The target is a thioesterase domain-containing protein from Croceicoccus, possibly a single domain of it.

Target sequence: MTWTIGAADHFVGSVLGRLFVRAESDGCARVRLEPLEHHRNVNGVYHGGAILSLIDSAIFPATMLLTGKTDLNVATIDLQTQFVAPGDLDRPLDALVTLTRETGRMTFTRGVVVQDDDVVASFTALQRKIAG

Starting antibody Fv, each chain numbered sequentially: VH: DVQLQESGPSLVKPSQTLSLTCSVTGDSVSRGFWSWIRKFPGNRLEYMGYVFLLGAASYNPSLKSRISITRDTSKNQYYLDLNSVTTEDTATYYCANTPRGYWGQGTLVTVSA VL: DIVLTQSPATLSVTPGNSVSLSCRASQSVIMSLHWYQQKSHESPRLLIKYRKTRASGIPSRFSGSGSGTDFTLSINSVETEDFGMYFCQQDGGSPYTFGGGTKLEIK

None of these antibodies was made or assayed, so every structure and binding effect is a prediction.

## Heavy-chain F33→W/F52→V

The model suggested that heavy-chain F33→W/F52→V left affinity far lower than before. In CDR-H1, tryptophan kept the backbone hydrogen bond to target D117 but stopped packing against D116. In CDR-H2, F52 had covered target E24, S25, C28 and L96, whereas the smaller valine reached only E24. Either loss could have been responsible, and the starting design remained the current lead.

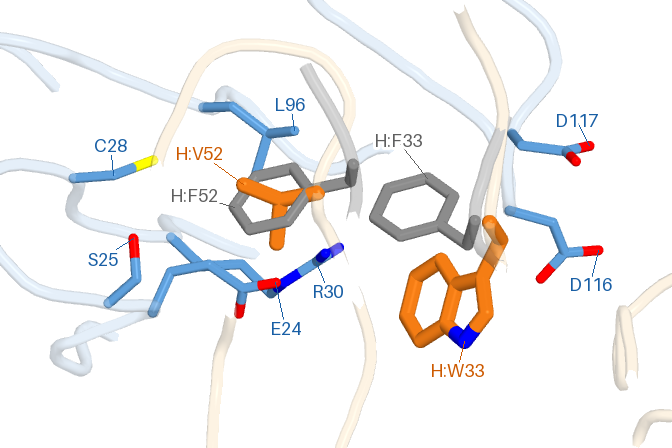
Heavy-chain F33→W/F52→V near target E24, L96, D116 and D117, with old side chains gray, new ones orange and target residues blue. Only one of the repeated predictions is pictured each time, with dashes for its possible hydrogen bonds; the text follows the consensus of the predictions, so the two can differ.

## Light-chain I30→V

The light-chain I30→V variant was predicted to bind more tightly and became the current lead. This CDR-L1 isoleucine had packed against target F20 and E34. Valine, one carbon shorter, kept E34 and touched F20 in only some models, so the contacts did not explain the gain.

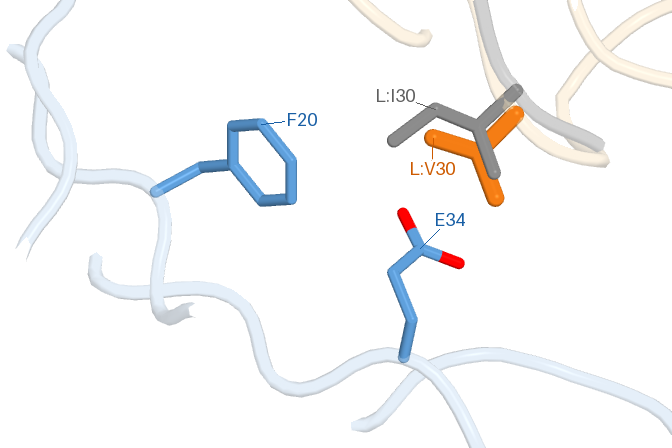
Light-chain I30→V beside target F20 and E34.

## Heavy-chain P99→N

Predicted affinity for the heavy-chain P99→N variant went up, and the substitution was carried forward. In CDR-H3, asparagine preserved proline's packing against target D116 and D117 and added a hydrogen bond to D117. Light-chain D91 also no longer sat near the like-charged target D116. The bond may have helped, but so may simply freeing the loop from proline's rigid ring.

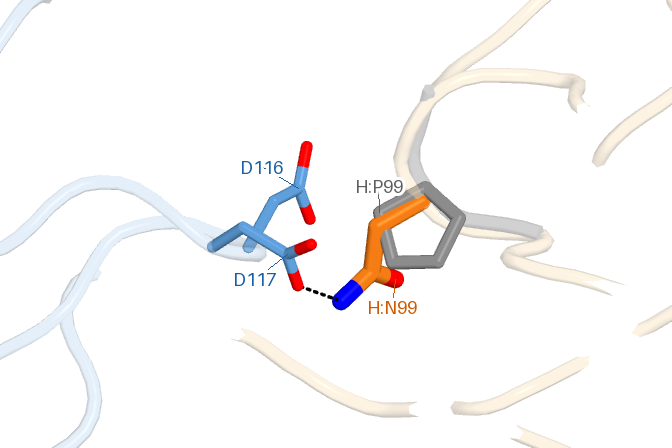
Heavy-chain P99→N beside target D116 and D117.

## Heavy-chain L53→P/N99→P

According to the model, heavy-chain L53→P/N99→P left affinity far below the current lead's. In CDR-H2, L53 had rested on target L96, while proline made no lasting contact. Restoring proline at 99 gave up both the packing and the hydrogen bond with target D117. That reversal probably contributed, though its share could not be separated.

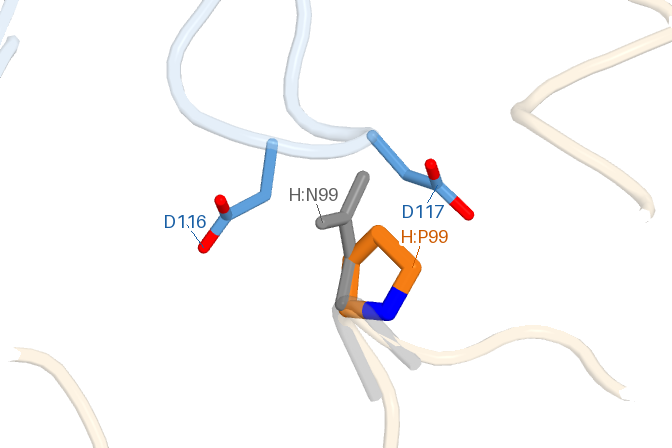
Heavy-chain N99→P beside target D116 and D117.

## Light-chain S32→Y/Y96→N

The light-chain S32→Y/Y96→N variant was modelled as binding far less tightly than the current lead. In CDR-L1, serine's hydrogen bond to target R32 gave way to tyrosine packing there and bonding to E34. Neighbouring light-chain M31 lost target P35 and P92, perhaps displaced by the bulky ring. In CDR-L3, asparagine only grazed target R22, which the longer tyrosine had hydrogen-bonded. Neither substitution could be blamed individually.

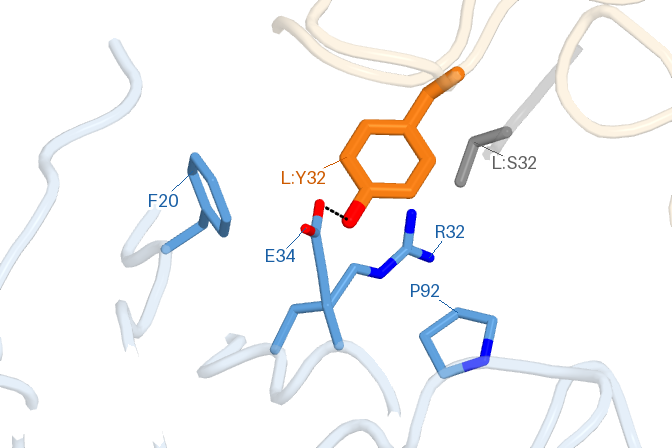
Light-chain S32→Y near target F20, R32, E34 and P92.

## Light-chain S94→W

Predicted affinity for the light-chain S94→W variant stayed about the same. This CDR-L3 serine had hardly reached target R22, and tryptophan packed against it. Aromatic rings often pair well with arginine, but the extra contact brought no clear benefit, and serine stayed.

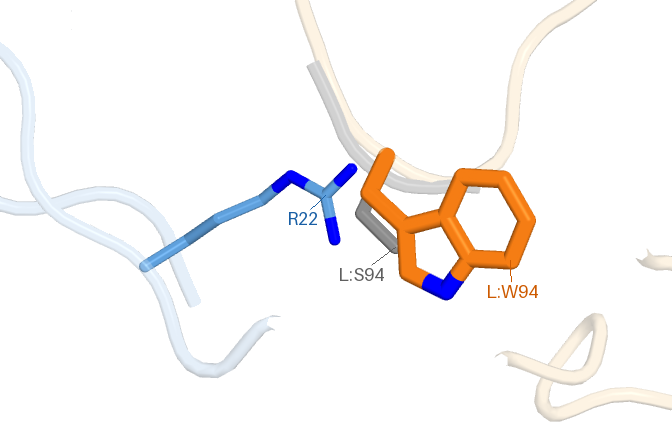
Light-chain S94→W beside target R22.

## Light-chain V30→R

The model suggested that light-chain V30→R left affinity roughly where it was. Arginine packed against target F20 and E34, as valine did in this comparison, and added a salt bridge to E34. The cost of stripping water from both charges may have offset the attraction. The current lead was unchanged.

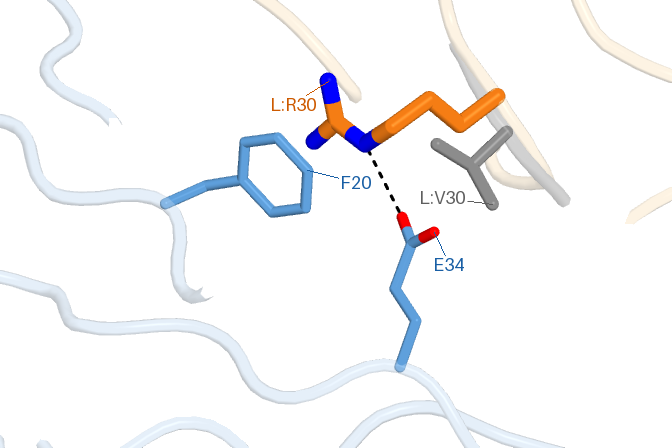
Light-chain V30→R beside target F20 and E34.

## Light-chain K49→N

The light-chain K49→N variant was predicted to bind less tightly than the current lead. The framework lysine had formed a salt bridge with target D116, while the shorter, neutral asparagine made no consistent contact. Light-chain D91 also came close to that aspartate, so the lysine may have been balancing a crowd of negative charge.

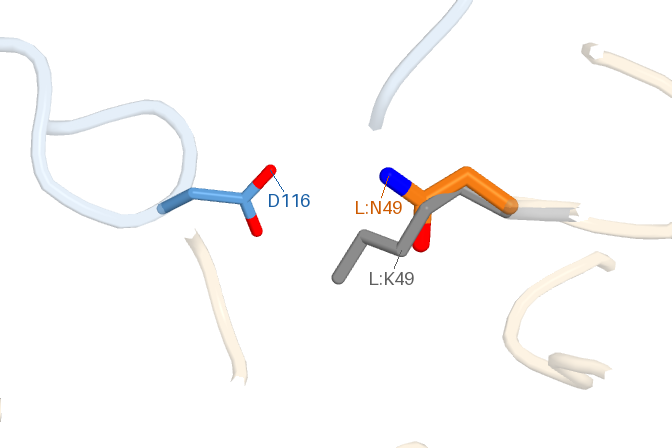
Light-chain K49→N beside target D116.

## Heavy-chain Y50→H/N99→K

Computed affinity for the heavy-chain Y50→H/N99→K variant went down. In CDR-H2, histidine kept tyrosine's hydrogen bond to target E24 but not its packing, and nearby heavy-chain F52 lost target E24, S25 and C28. Lysine packed against target D116 and D117 without asparagine's hydrogen bond or any salt bridge. The CDR-H2 rearrangement was a plausible cause, though neither substitution was tried alone.

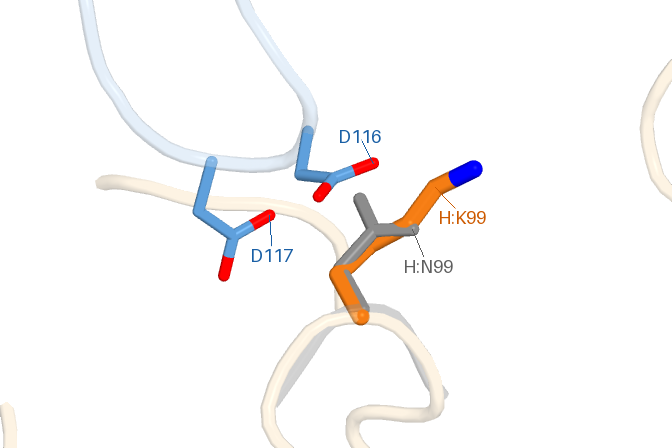
Heavy-chain N99→K beside target D116 and D117.

## Light-chain Y50→E

In the model, light-chain Y50→E left affinity far lower than before. This CDR-L2 tyrosine had packed against target R91, P92 and D116 and hydrogen-bonded to D116. With glutamate, the antibody could not be placed reliably, so its new contacts were unknown. Losing the ring and bringing an acid toward target D116 probably both hurt.

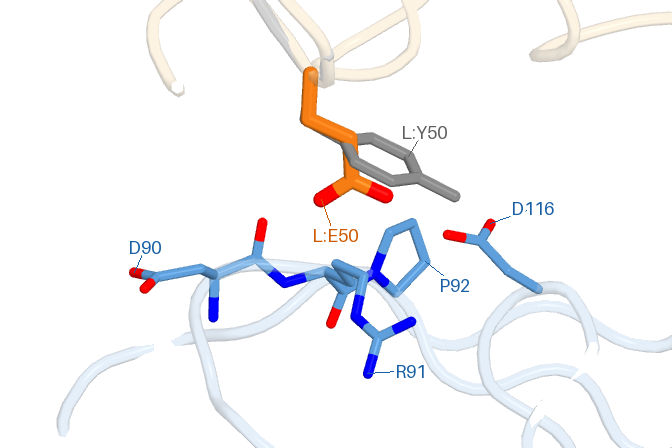
Light-chain Y50→E, laid onto the earlier design's pose, near target D90, R91, P92 and D116.

## Heavy-chain F52→H/light-chain V30→R

The heavy-chain F52→H/light-chain V30→R variant was predicted to bind more tightly and became the current lead. Phenylalanine had packed against target E24, S25 and C28, whereas histidine hydrogen-bonded to E24 and packed against L96. Heavy-chain F33 gained target R30 and V114, and the new arginine again formed a salt bridge with target E34.

Since V30→R alone had made little difference, the gain probably came from histidine or from the pairing. A ring that can donate a hydrogen bond seemed well suited to a site with both an acid and a leucine.

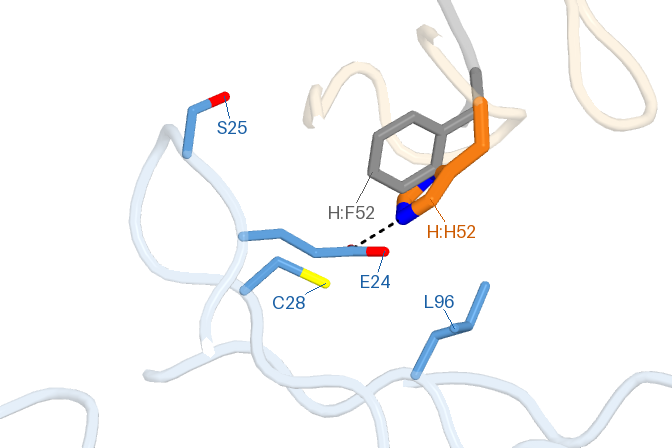
Heavy-chain F52→H near target E24, S25, C28 and L96.

## Heavy-chain N99→A/light-chain S94→Q

Predicted affinity for the heavy-chain N99→A/light-chain S94→Q variant stayed about the same, and neither substitution was kept. Alanine retained target D116 but lost both contacts with D117, while glutamine packed against target R22, which serine had only brushed. Either the effects cancelled or neither mattered much.

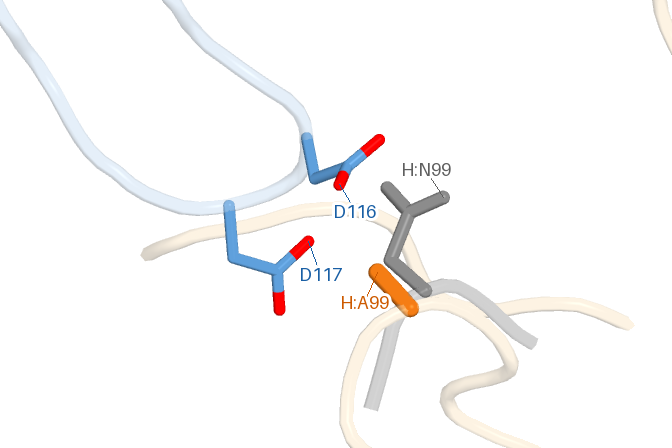
Heavy-chain N99→A beside target D116 and D117.

## Light-chain D91→T

The model suggested that light-chain D91→T left affinity about where it was. The CDR-L3 aspartate had scarcely touched target R32, and the threonine variant hydrogen-bonded to it through the backbone. Light-chain Y96 meanwhile stopped packing against target R22, one of several losses that may have offset the bond. Aspartate stayed.

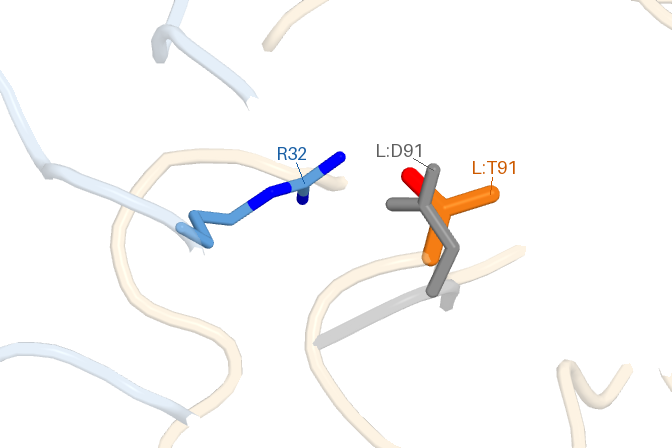
Light-chain D91→T beside target R32.

## Heavy-chain N99→R

The heavy-chain N99→R variant was predicted to bind about as tightly as the current lead and was not adopted. Arginine packed against target D116, lost D117 and formed no salt bridge. Like the alanine variant, this suggested that asparagine's hydrogen bond was dispensable and that removing proline had mattered more.

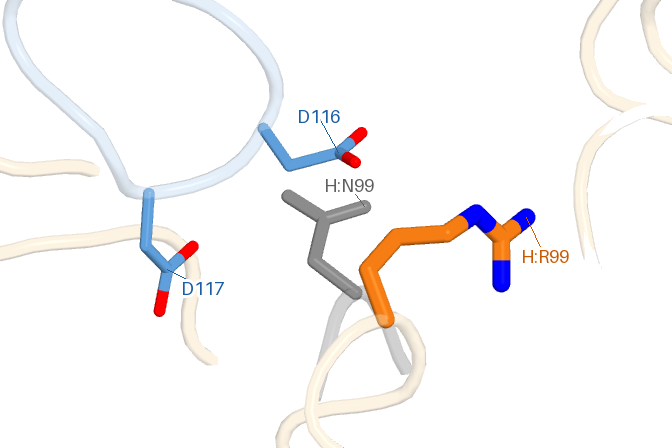
Heavy-chain N99→R beside target D116 and D117.

## What the predictions favor

The best design carried heavy-chain F52→H/P99→N and light-chain I30→R, the last by way of valine. It was predicted to bind far better than the start, with a confidently modelled interface.

Final sequence: VH: DVQLQESGPSLVKPSQTLSLTCSVTGDSVSRGFWSWIRKFPGNRLEYMGYVHLLGAASYNPSLKSRISITRDTSKNQYYLDLNSVTTEDTATYYCANTNRGYWGQGTLVTVSA VL: DIVLTQSPATLSVTPGNSVSLSCRASQSVRMSLHWYQQKSHESPRLLIKYRKTRASGIPSRFSGSGSGTDFTLSINSVETEDFGMYFCQQDGGSPYTFGGGTKLEIK

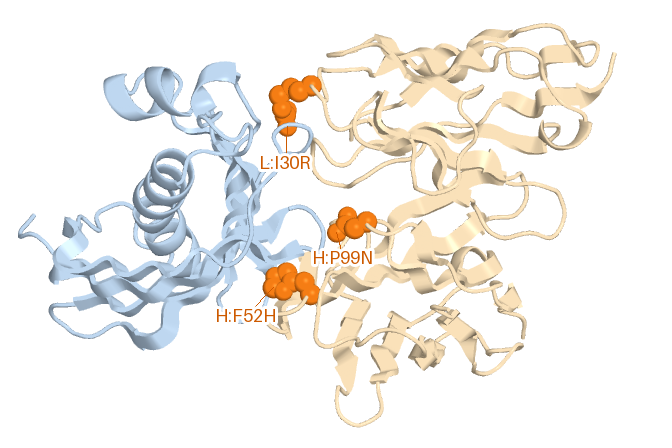
The whole final complex, with the target pale blue, the binder pale orange and side chains that differ from the start as orange spheres.

At the target's acidic D116/D117 loop, the predictions favored tyrosine at light-chain 50 and lysine at light-chain 49, although the lysine's salt bridge was not evident in the final model. Heavy-chain F33, N97, N99 and R100 also met this loop, with position 99 tolerating small or long side chains.

Around target R22 and E24, they favored hydrogen-bonding rings: heavy-chain Y50 and H52 and light-chain Y96. Small, polar light-chain S32 bonded to target R32, while light-chain 30 accepted valine or arginine beside target F20 and E34. The tyrosines at heavy-chain 50 and light-chain 96, like that serine, were changed only in paired substitutions, so their individual importance remained uncertain.

The things to avoid were an acid at light-chain 50, loss of the light-chain 49 lysine, proline at heavy-chain 99 and, more tentatively, shrinking the interface's aromatic residues. Extra contact from light-chain 91 or 94 offered no clear predicted gain.